Tuning a nanobody against a bacterial HEPN domain protein

The starting design is a 124-residue nanobody that sits across helices and loops of its target, a bacterial HEPN domain-containing protein, using all three of its binding loops (the CDRs) and part of its framework. The structures here are computed, so read every effect on binding as a prediction rather than a measurement.

Target sequence: MRTPEQVKWDFVQQWRDKARKDLAAGAVLLKEEFEDYDNVGFHAQQAAEKFIKAFLVRHQIEFPKSHDIALLRQLVARVDSRLAEKLAIADALTPYGVEFRYPGDLPAVSQGDGEKALRLAQQTRDLIMESLKSYLDAGRPGGGEPGKK

Starting nanobody: QVQLVESGGGLVQAGDSLTLSCAASGRTFSILMMGWFRQHPGKEREFVASIFIHAGITYYADSVKGRFTISRDDVKNMVYLQMNSLKPEDTAVYYCAALVEGDGGRRYRLFEYWGQGTQVTVSS

Computed backbone of the complex, before any changes:
Amino acid sequence: MRTPEQVKWDFVQQWRDKARKDLAAGAVLLKEEFEDYDNVGFHAQQAAEKFIKAFLVRHQIEFPKSHDIALLRQLVARVDSRLAEKLAIADALTPYGVEFRYPGDLPAVSQGDGEKALRLAQQTRDLIMESLKSYLDAGRPGGGEPGKK
Amino acid sequence: QVQLVESGGGLVQAGDSLTLSCAASGRTFSILMMGWFRQHPGKEREFVASIFIHAGITYYADSVKGRFTISRDDVKNMVYLQMNSLKPEDTAVYYCAALVEGDGGRRYRLFEYWGQGTQVTVSS
Repeated sequence: MRTPEQVKWDFVQQWRDKARKDLAAGAVLLKEEFEDYDNVGFHAQQAAEKFIKAFLVRHQIEFPKSHDIALLRQLVARVDSRLAEKLAIADALTPYGVEFRYPGDLPAVSQGDGEKALRLAQQTRDLIMESLKSYLDAGRPGGGEPGKK
Repeated sequence: QVQLVESGGGLVQAGDSLTLSCAASGRTFSILMMGWFRQHPGKEREFVASIFIHAGITYYADSVKGRFTISRDDVKNMVYLQMNSLKPEDTAVYYCAALVEGDGGRRYRLFEYWGQGTQVTVSS
């Protein structure tokens, strides 16, 4: 049976790993020249969201099911207001996680928009991973990976 | 559920300004986006403006860019539409609408909650 600290450490890594997969997916889609850069933006938003959630789990901060980066960033501010300010760059990603329909134009995401979205997600990754470095470098509490019993 | 109440409509002269307000109540924590739509006599509703409540990112229909400004007070769950340089063609019933977060696996969402509408009439 895992301790609460082992469970937390495992979840932090799971959120980080899923976020990394979203960055990888966005990067592949950008290179494929599909002209469907909406999905590049979507993966960028998902990556940023998941990196921020890894931080919130690390600090045991409850969060809603939400694609709203600014809302999640307000929760980061409860622990680290300077990091929350630096993460404001990611607020621009929120629209990519949610689309809506209304009469009229459905604007396409350009290649430049997709490139910028991935850069913002990568900056978010770097900020979050720097904040988590000491915690993750210390290793799993109790000395092992899940399933070593 | 979410309830929306518009206010601020009325009769004005061309060139005048008017501010519409929309108050949200109920399960407001789930609101991701609020917006304004309008319906001209005999026509379908058309998009006017929208805002992401927490991020503050805005969108405008081309016909109102530079004249209308959407803003919010997310503490009070209020959204405002400042309408400047009003023209007779802006005459319509204006509806406040809210888009709430739905199933995380879906990318397409609809504005699901609507107010009763407020009449704006711009005379020449």

Numbering is sequential along each chain, with no antibody scheme. In CDR2, His54 meets target Asp68, while Phe52 and Ile57 rest on the helix around target Pro95. Nanobody Met33, Leu99 and Phe111 gather around target Phe100, and framework Phe37 and Phe47 lie against target Tyr102. From CDR3, Glu101 reaches target Ser66, and Arg107 pairs with target Glu99. Each step mutates the parent sequence, meaning the best design so far.

Step 1 is His54Gly, and the binder carrying it is predicted to underperform the parent sequence. The histidine hydrogen-bonds to target Asp68 and leans on target Leu71. Glycine has no side chain for either job, which probably explains why the variant has no reliable modeled pose.

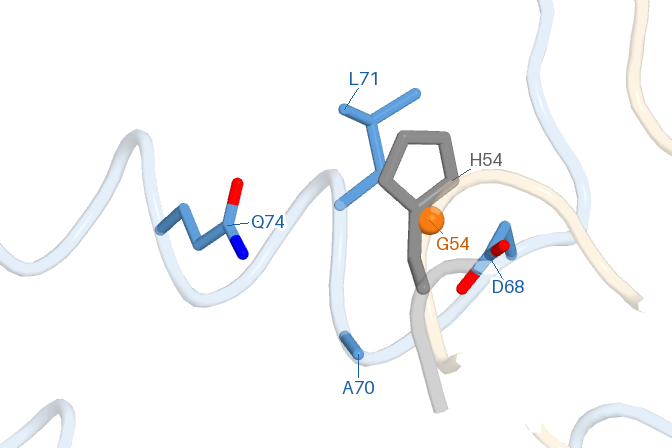
His54Gly beside target Asp68 and Leu71, with the old side chain in gray, the new residue in orange and target residues in blue. Each close-up shows one of several predicted models, with close polar atoms joined by dashes; the text counts only contacts that most of the models share.

Step 2 combines Phe52Tyr and Tyr108Arg, a form expected to perform worse against the target. In the parent, Phe52 rests on target Thr94 and Pro95, and Tyr108 on target Glu99 and Arg101. One mutation adds a hydroxyl at a largely nonpolar contact, and the other trades a ring for a charge. With no dependable pose, their effects cannot be separated.

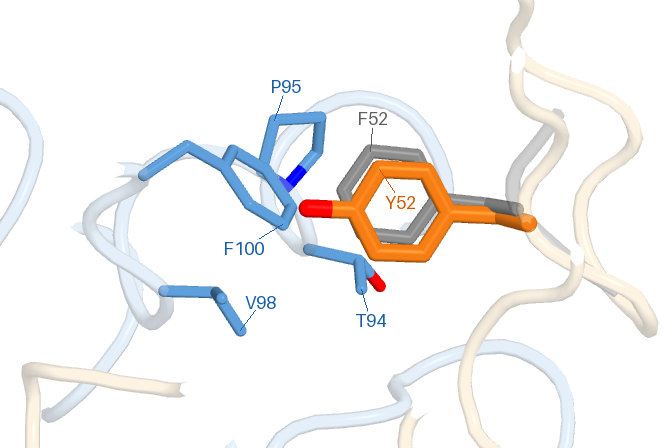
Phe52Tyr among target Thr94, Pro95, Val98 and Phe100.

In step 3, with Ser50Arg and Phe111Met, predicted recognition is about equal to the parent's. Ser50 only grazes target Phe100, whereas Arg50 presses against it and forms a salt bridge with target Asp105. Met111 keeps its predecessor's contact with target Phe100 and adds a backbone hydrogen bond to target Tyr102, which nanobody Leu110 now touches too. However, nanobody Glu101 loses its hydrogen bond to target Ser66. The gains and the loss may cancel, and neither mutation is kept.

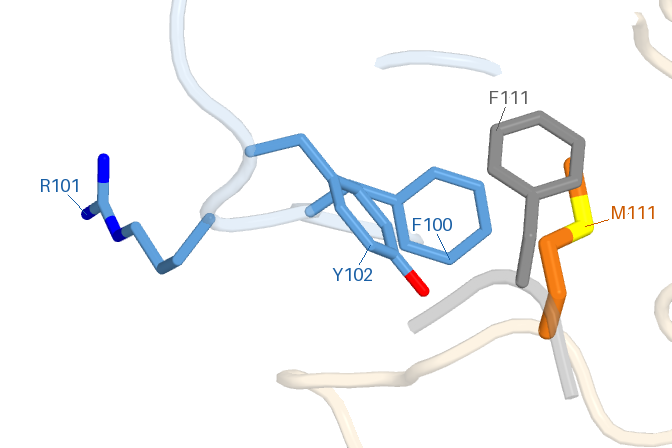
Phe111Met near target Phe100, Arg101 and Tyr102.

With His54Ser in step 4, binding is expected to decrease relative to the parent. Serine can form hydrogen bonds, but it is probably too short to reach target Asp68 and cover target Leu71 as histidine does. No convincing pose emerges.

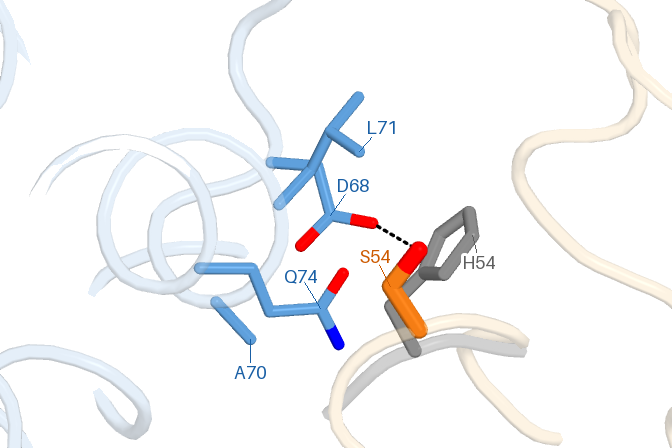
His54Ser beside target Asp68, Ala70, Leu71 and Gln74.

Step 5 gives the binder Gly104Gln and Tyr108Arg, and it is predicted to fall short of the parent. Gly104, in CDR3, has no lasting target contact, though glycine allows backbone shapes that other residues resist. Losing that freedom could matter, as could losing the tyrosine ring against target Glu99 and Arg101. The pose is too uncertain to say.

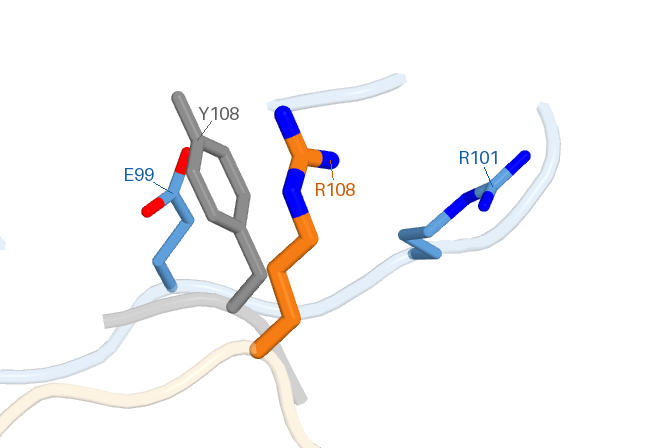
Tyr108Arg next to target Glu99 and Arg101.

In step 6, the Ala55Phe form is computed to bind less well than the parent. This CDR2 alanine just brushes target Ala70 and Asp91. The variant cannot be placed with confidence, and a plausible reading is that a bulky ring fits poorly in a small space beside an acidic residue.

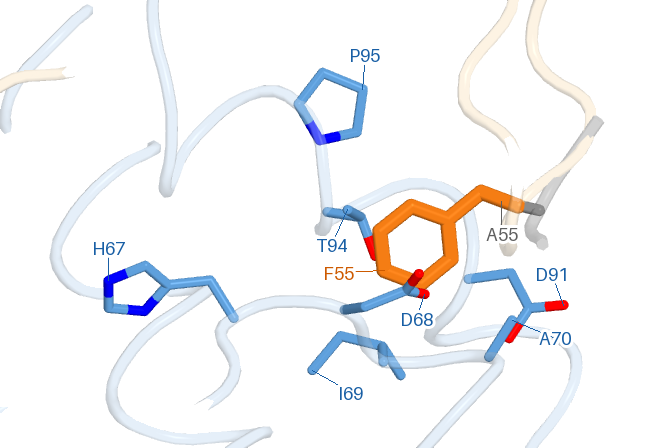
Ala55Phe laid onto the parent's pose, near target Asp68, Ala70, Asp91 and Thr94.

Step 7 pairs Ser50Gly with Arg107Ser, and predicted recognition is poorer than in the parent. Ser50 makes little contact, but Arg107 hydrogen-bonds to target Asn39 and the Asp38 backbone, lies against target Phe42, and holds target Glu99 through both a salt bridge and a backbone hydrogen bond. Losing that long, charged side chain is the likelier cause, although the paired change and an unresolved pose leave this unproven.

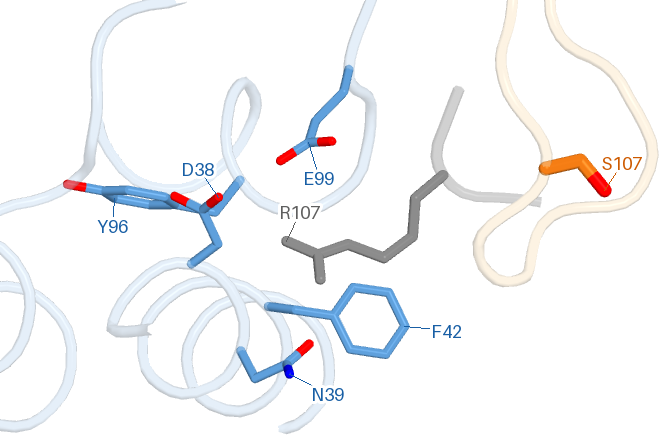
Arg107Ser laid onto the parent's pose, with target Asp38, Asn39, Phe42 and Glu99.

Once Gly104Ser and Tyr108Asp are introduced in step 8, binding is expected to drop. Aspartate puts a negative charge where the tyrosine lay against target Glu99, so repulsion is possible, and serine may restrict the loop. There is no trustworthy pose to distinguish these ideas.

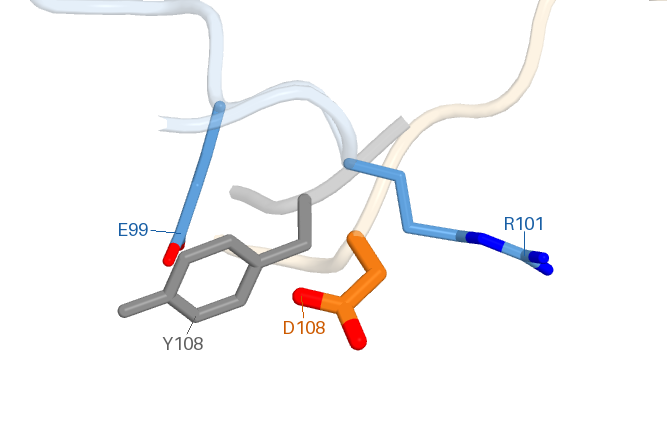
Tyr108Asp next to target Glu99 and Arg101.

Carrying His54Ser and Ala55Ser in step 9, the binder is predicted to underperform the parent. Its placement is uncertain, as it was with His54Ser alone. A second small polar residue apparently cannot make up for histidine's contacts with target Asp68 and Leu71.

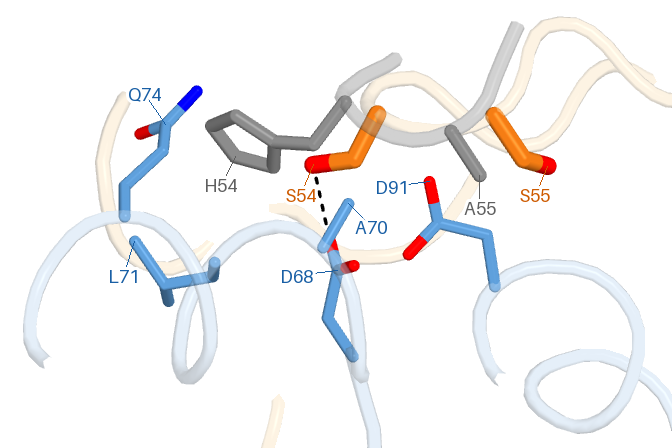
His54Ser and Ala55Ser near target Asp68, Leu71 and Asp91.

Step 10 tries His54Tyr, and this form fares worse than the parent in the predictions. Tyrosine offers both a ring and a hydrogen-bonding group, yet yields no clear pose. Bulk alone seems insufficient here, and the kind and position of the polar group facing target Asp68 probably matter.

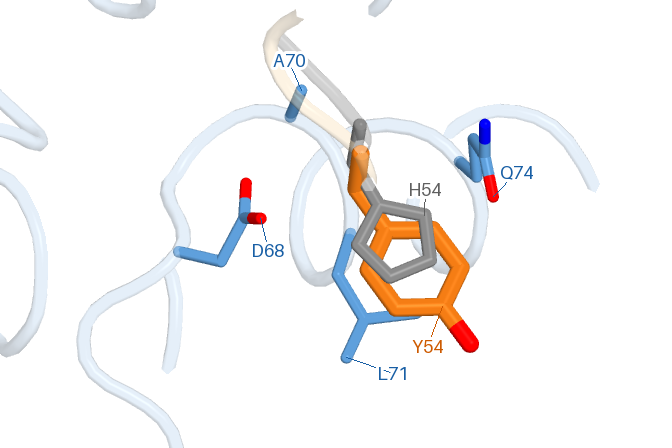
His54Tyr beside target Asp68, Ala70, Leu71 and Gln74.

In the Arg107Lys variant of step 11, modeled recognition is poorer than the parent's. The positive charge survives, but a well-defined pose does not. Arginine's flat guanidinium group donates hydrogen bonds across a broad edge, and lysine's single amine probably cannot serve target Asp38, Asn39 and Glu99 together.

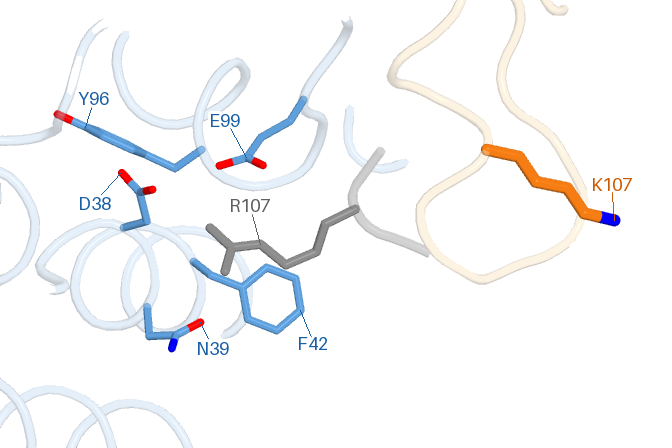
Arg107Lys laid onto the parent's pose, with target Asp38, Asn39, Phe42 and Glu99.

With His54Arg and Tyr59Phe in step 12, binding is expected to increase relative to the parent. Arg54 turns the hydrogen bond with target Asp68 into a salt bridge while lying along target Ala70 and Leu71, a natural use of a charged tip on a long stem. Also in CDR2, Tyr59 only skimmed target Pro95, whereas Phe59 settles against target Pro95, Leu106 and Pro107. Removing the hydroxyl plausibly suits that nonpolar patch. Either mutation or both may be responsible, and both enter the parent sequence.

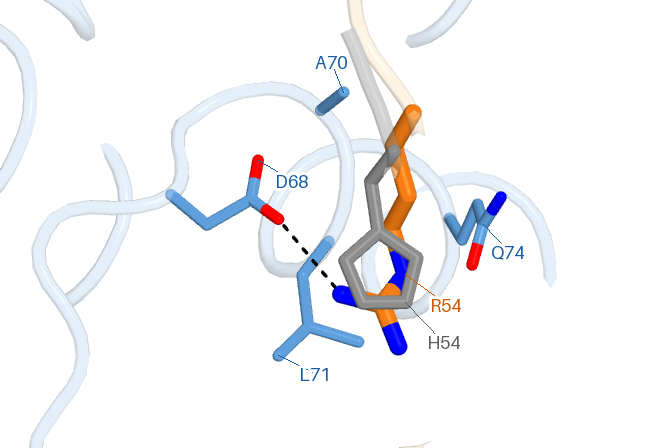
His54Arg beside target Asp68, Ala70, Leu71 and Gln74.

Step 13 adds Leu99Phe and Tyr108Arg, and this binder is predicted to outperform the new parent. Leu99 was touching target Phe100, while Phe99 meets target Val98. Arg108 gives up the tyrosine's contacts with target Glu99 and Arg101 and finds no steady partner. Nanobody Phe47 also leaves target Tyr102, and nanobody Arg107 loses its hydrogen bonds to target Asn39 and the Glu99 backbone. These contacts do not explain the gain. Both mutations are carried forward, so Tyr108Arg, part of two earlier losing pairs, is at least tolerated in this setting.

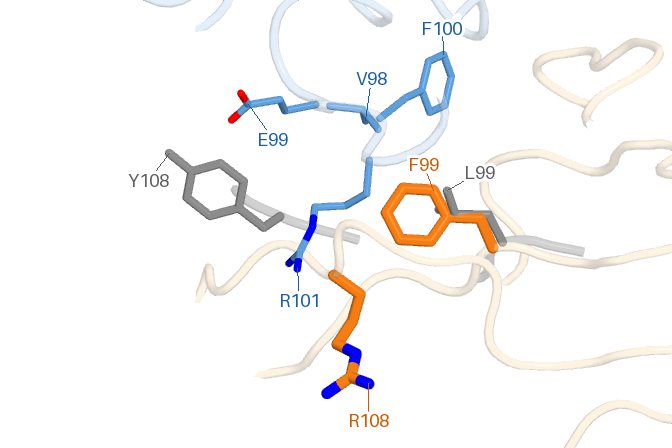
Leu99Phe and Tyr108Arg along target Val98, Glu99, Phe100 and Arg101.

In step 14, the Met33Thr form is predicted to perform far worse than the parent. Met33, in CDR1, lays a long, flexible, nonpolar side chain against target Phe100. Threonine is shorter, branched and more polar, and the variant has no reliable pose. This suggests that covering the target's ring is central to the interface.

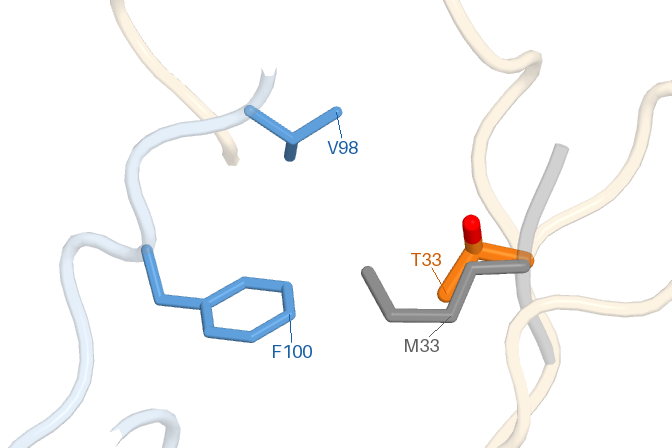
Met33Thr laid onto the parent's pose, near target Val98 and Phe100.

In the Leu110Arg variant of step 15, computed recognition is roughly level with the parent's. Leu110 lightly touches target Arg101 and Tyr102, and its replacement makes no persistent contact, so this side chain seems to matter little in this parent. Nanobody Arg107 regains its hydrogen bonds to target Asn39 and the Glu99 backbone without a clear overall benefit. The parent keeps leucine.

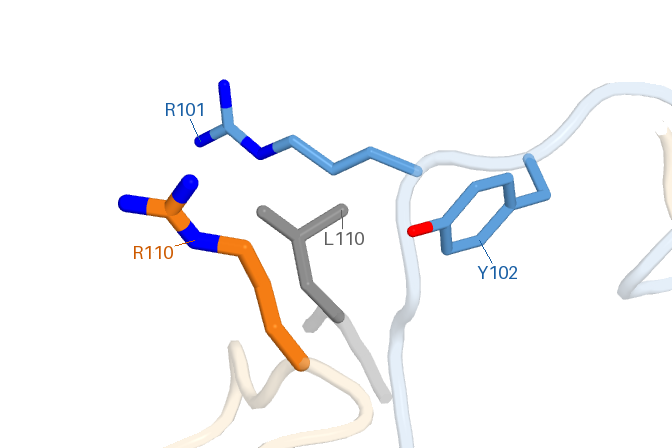
Leu110Arg near target Arg101 and Tyr102.

With Phe52Tyr and Glu101Gln in step 16, binding is expected to fall sharply. Glu101 hydrogen-bonds to target Ser66 and the His67 backbone, and neutral glutamine may be a weaker acceptor there. Tyr52 again brings a hydroxyl toward target Thr94 and Pro95. No firm pose is found, and either change could be costly.

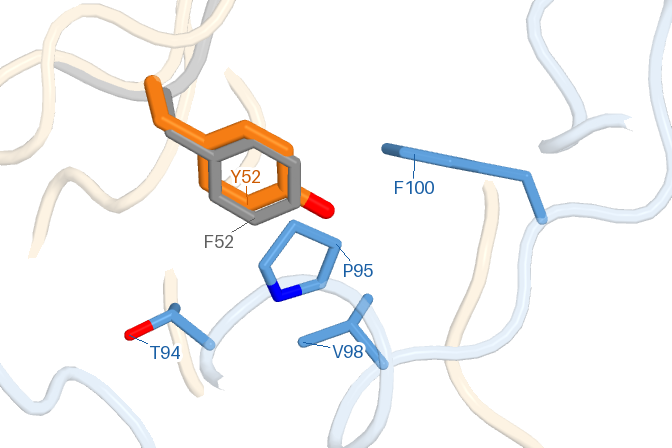
Phe52Tyr among target Thr94, Pro95, Val98 and Phe100.

Carrying Phe99Val and Glu101His in step 17, the binder is predicted to trail the parent by a wide margin. Valine shrinks the side chain that meets target Val98, while histidine removes the carboxylate facing target Ser66 and His67. The pose is again unresolved. Two large setbacks now involve nanobody Glu101, which suggests it matters, though neither isolates it.

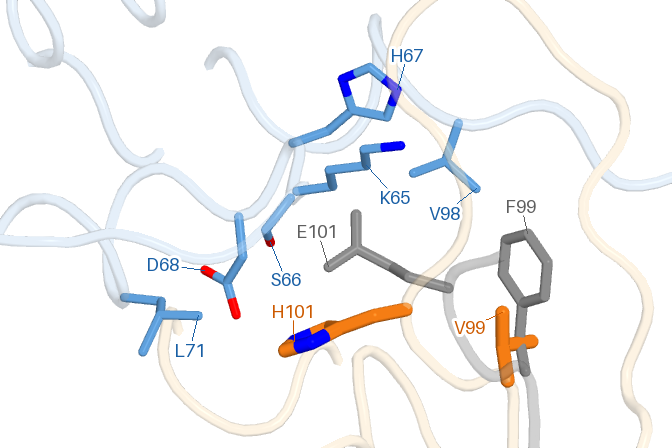
Glu101His and Phe99Val near target Ser66, His67, Asp68 and Val98.

Step 18 is Phe111Leu, a form predicted to bind better than the parent. Neither the parent's phenylalanine nor the new leucine holds a steady target contact, so the effect is probably indirect, with the smaller residue letting CDR3 settle differently. Nanobody Arg107 gains a salt bridge with target Asp38 and hydrogen bonds to that residue's backbone and to target Asn39. Meanwhile, nanobody Phe99 leaves target Val98, and the backbone of nanobody Gly105 loses a hydrogen bond to target His67. The mutation is kept.

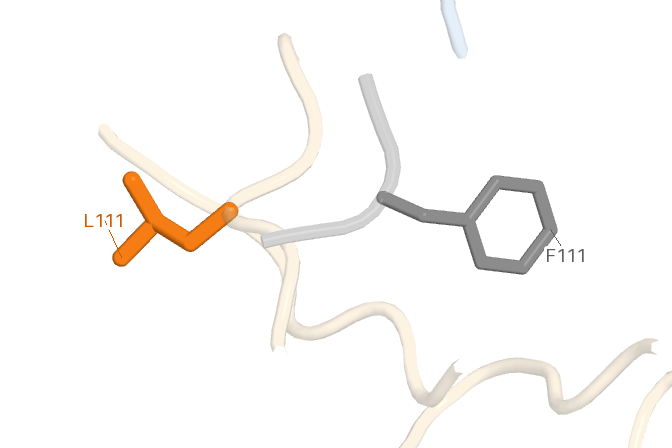
Phe111Leu with the old binder laid onto the new pose, and no target residue close enough to draw.

The best design overall carries His54Arg, Tyr59Phe, Leu99Phe, Tyr108Arg and Phe111Leu. It is predicted to bind far better than the starting design, with moderate confidence in its modeled interface.

Final nanobody: QVQLVESGGGLVQAGDSLTLSCAASGRTFSILMMGWFRQHPGKEREFVASIFIRAGITFYADSVKGRFTISRDDVKNMVYLQMNSLKPEDTAVYYCAAFVEGDGGRRRRLLEYWGQGTQVTVSS

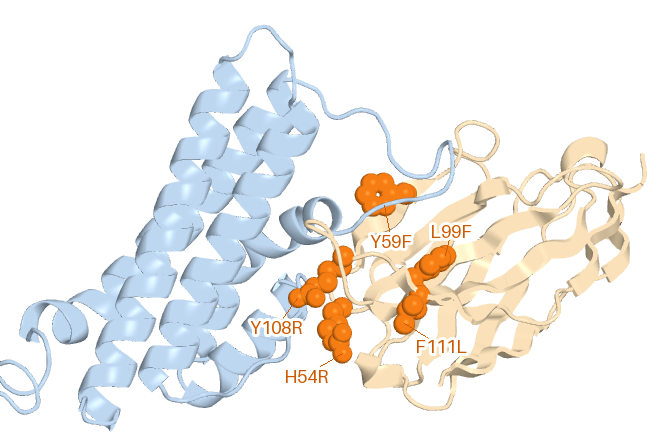
The whole final complex, with the target in pale blue, the binder in pale orange and side chains that differ from the start as orange spheres.

For this target, the predictions favor a nonpolar center with well-matched charges around it. At the center, nanobody Met33 and Phe52 cover target Phe100, Phe59 lies on target Pro95, Leu106 and Pro107, and Phe37 and Phe99 meet target Tyr102. Around them, the favored residues are arginine at 54 for target Asp68, glutamate at 101 for target Ser66 and His67, and arginine at 107 for target Asp38 and Asn39. Leucine at 111 seems to help through the shape of CDR3, where Arg108 ends up against target Lys65 and His67 and pairs its backbone with target Gly97 and Glu99.

On the nanobody, the predictions argue against glycine, serine or tyrosine at 54, a bulky ring at 55, lysine at 107 and especially threonine at 33. Replacing Glu101 or adding a hydroxyl to Phe52 also looks unfavorable, although that evidence comes only from paired mutations.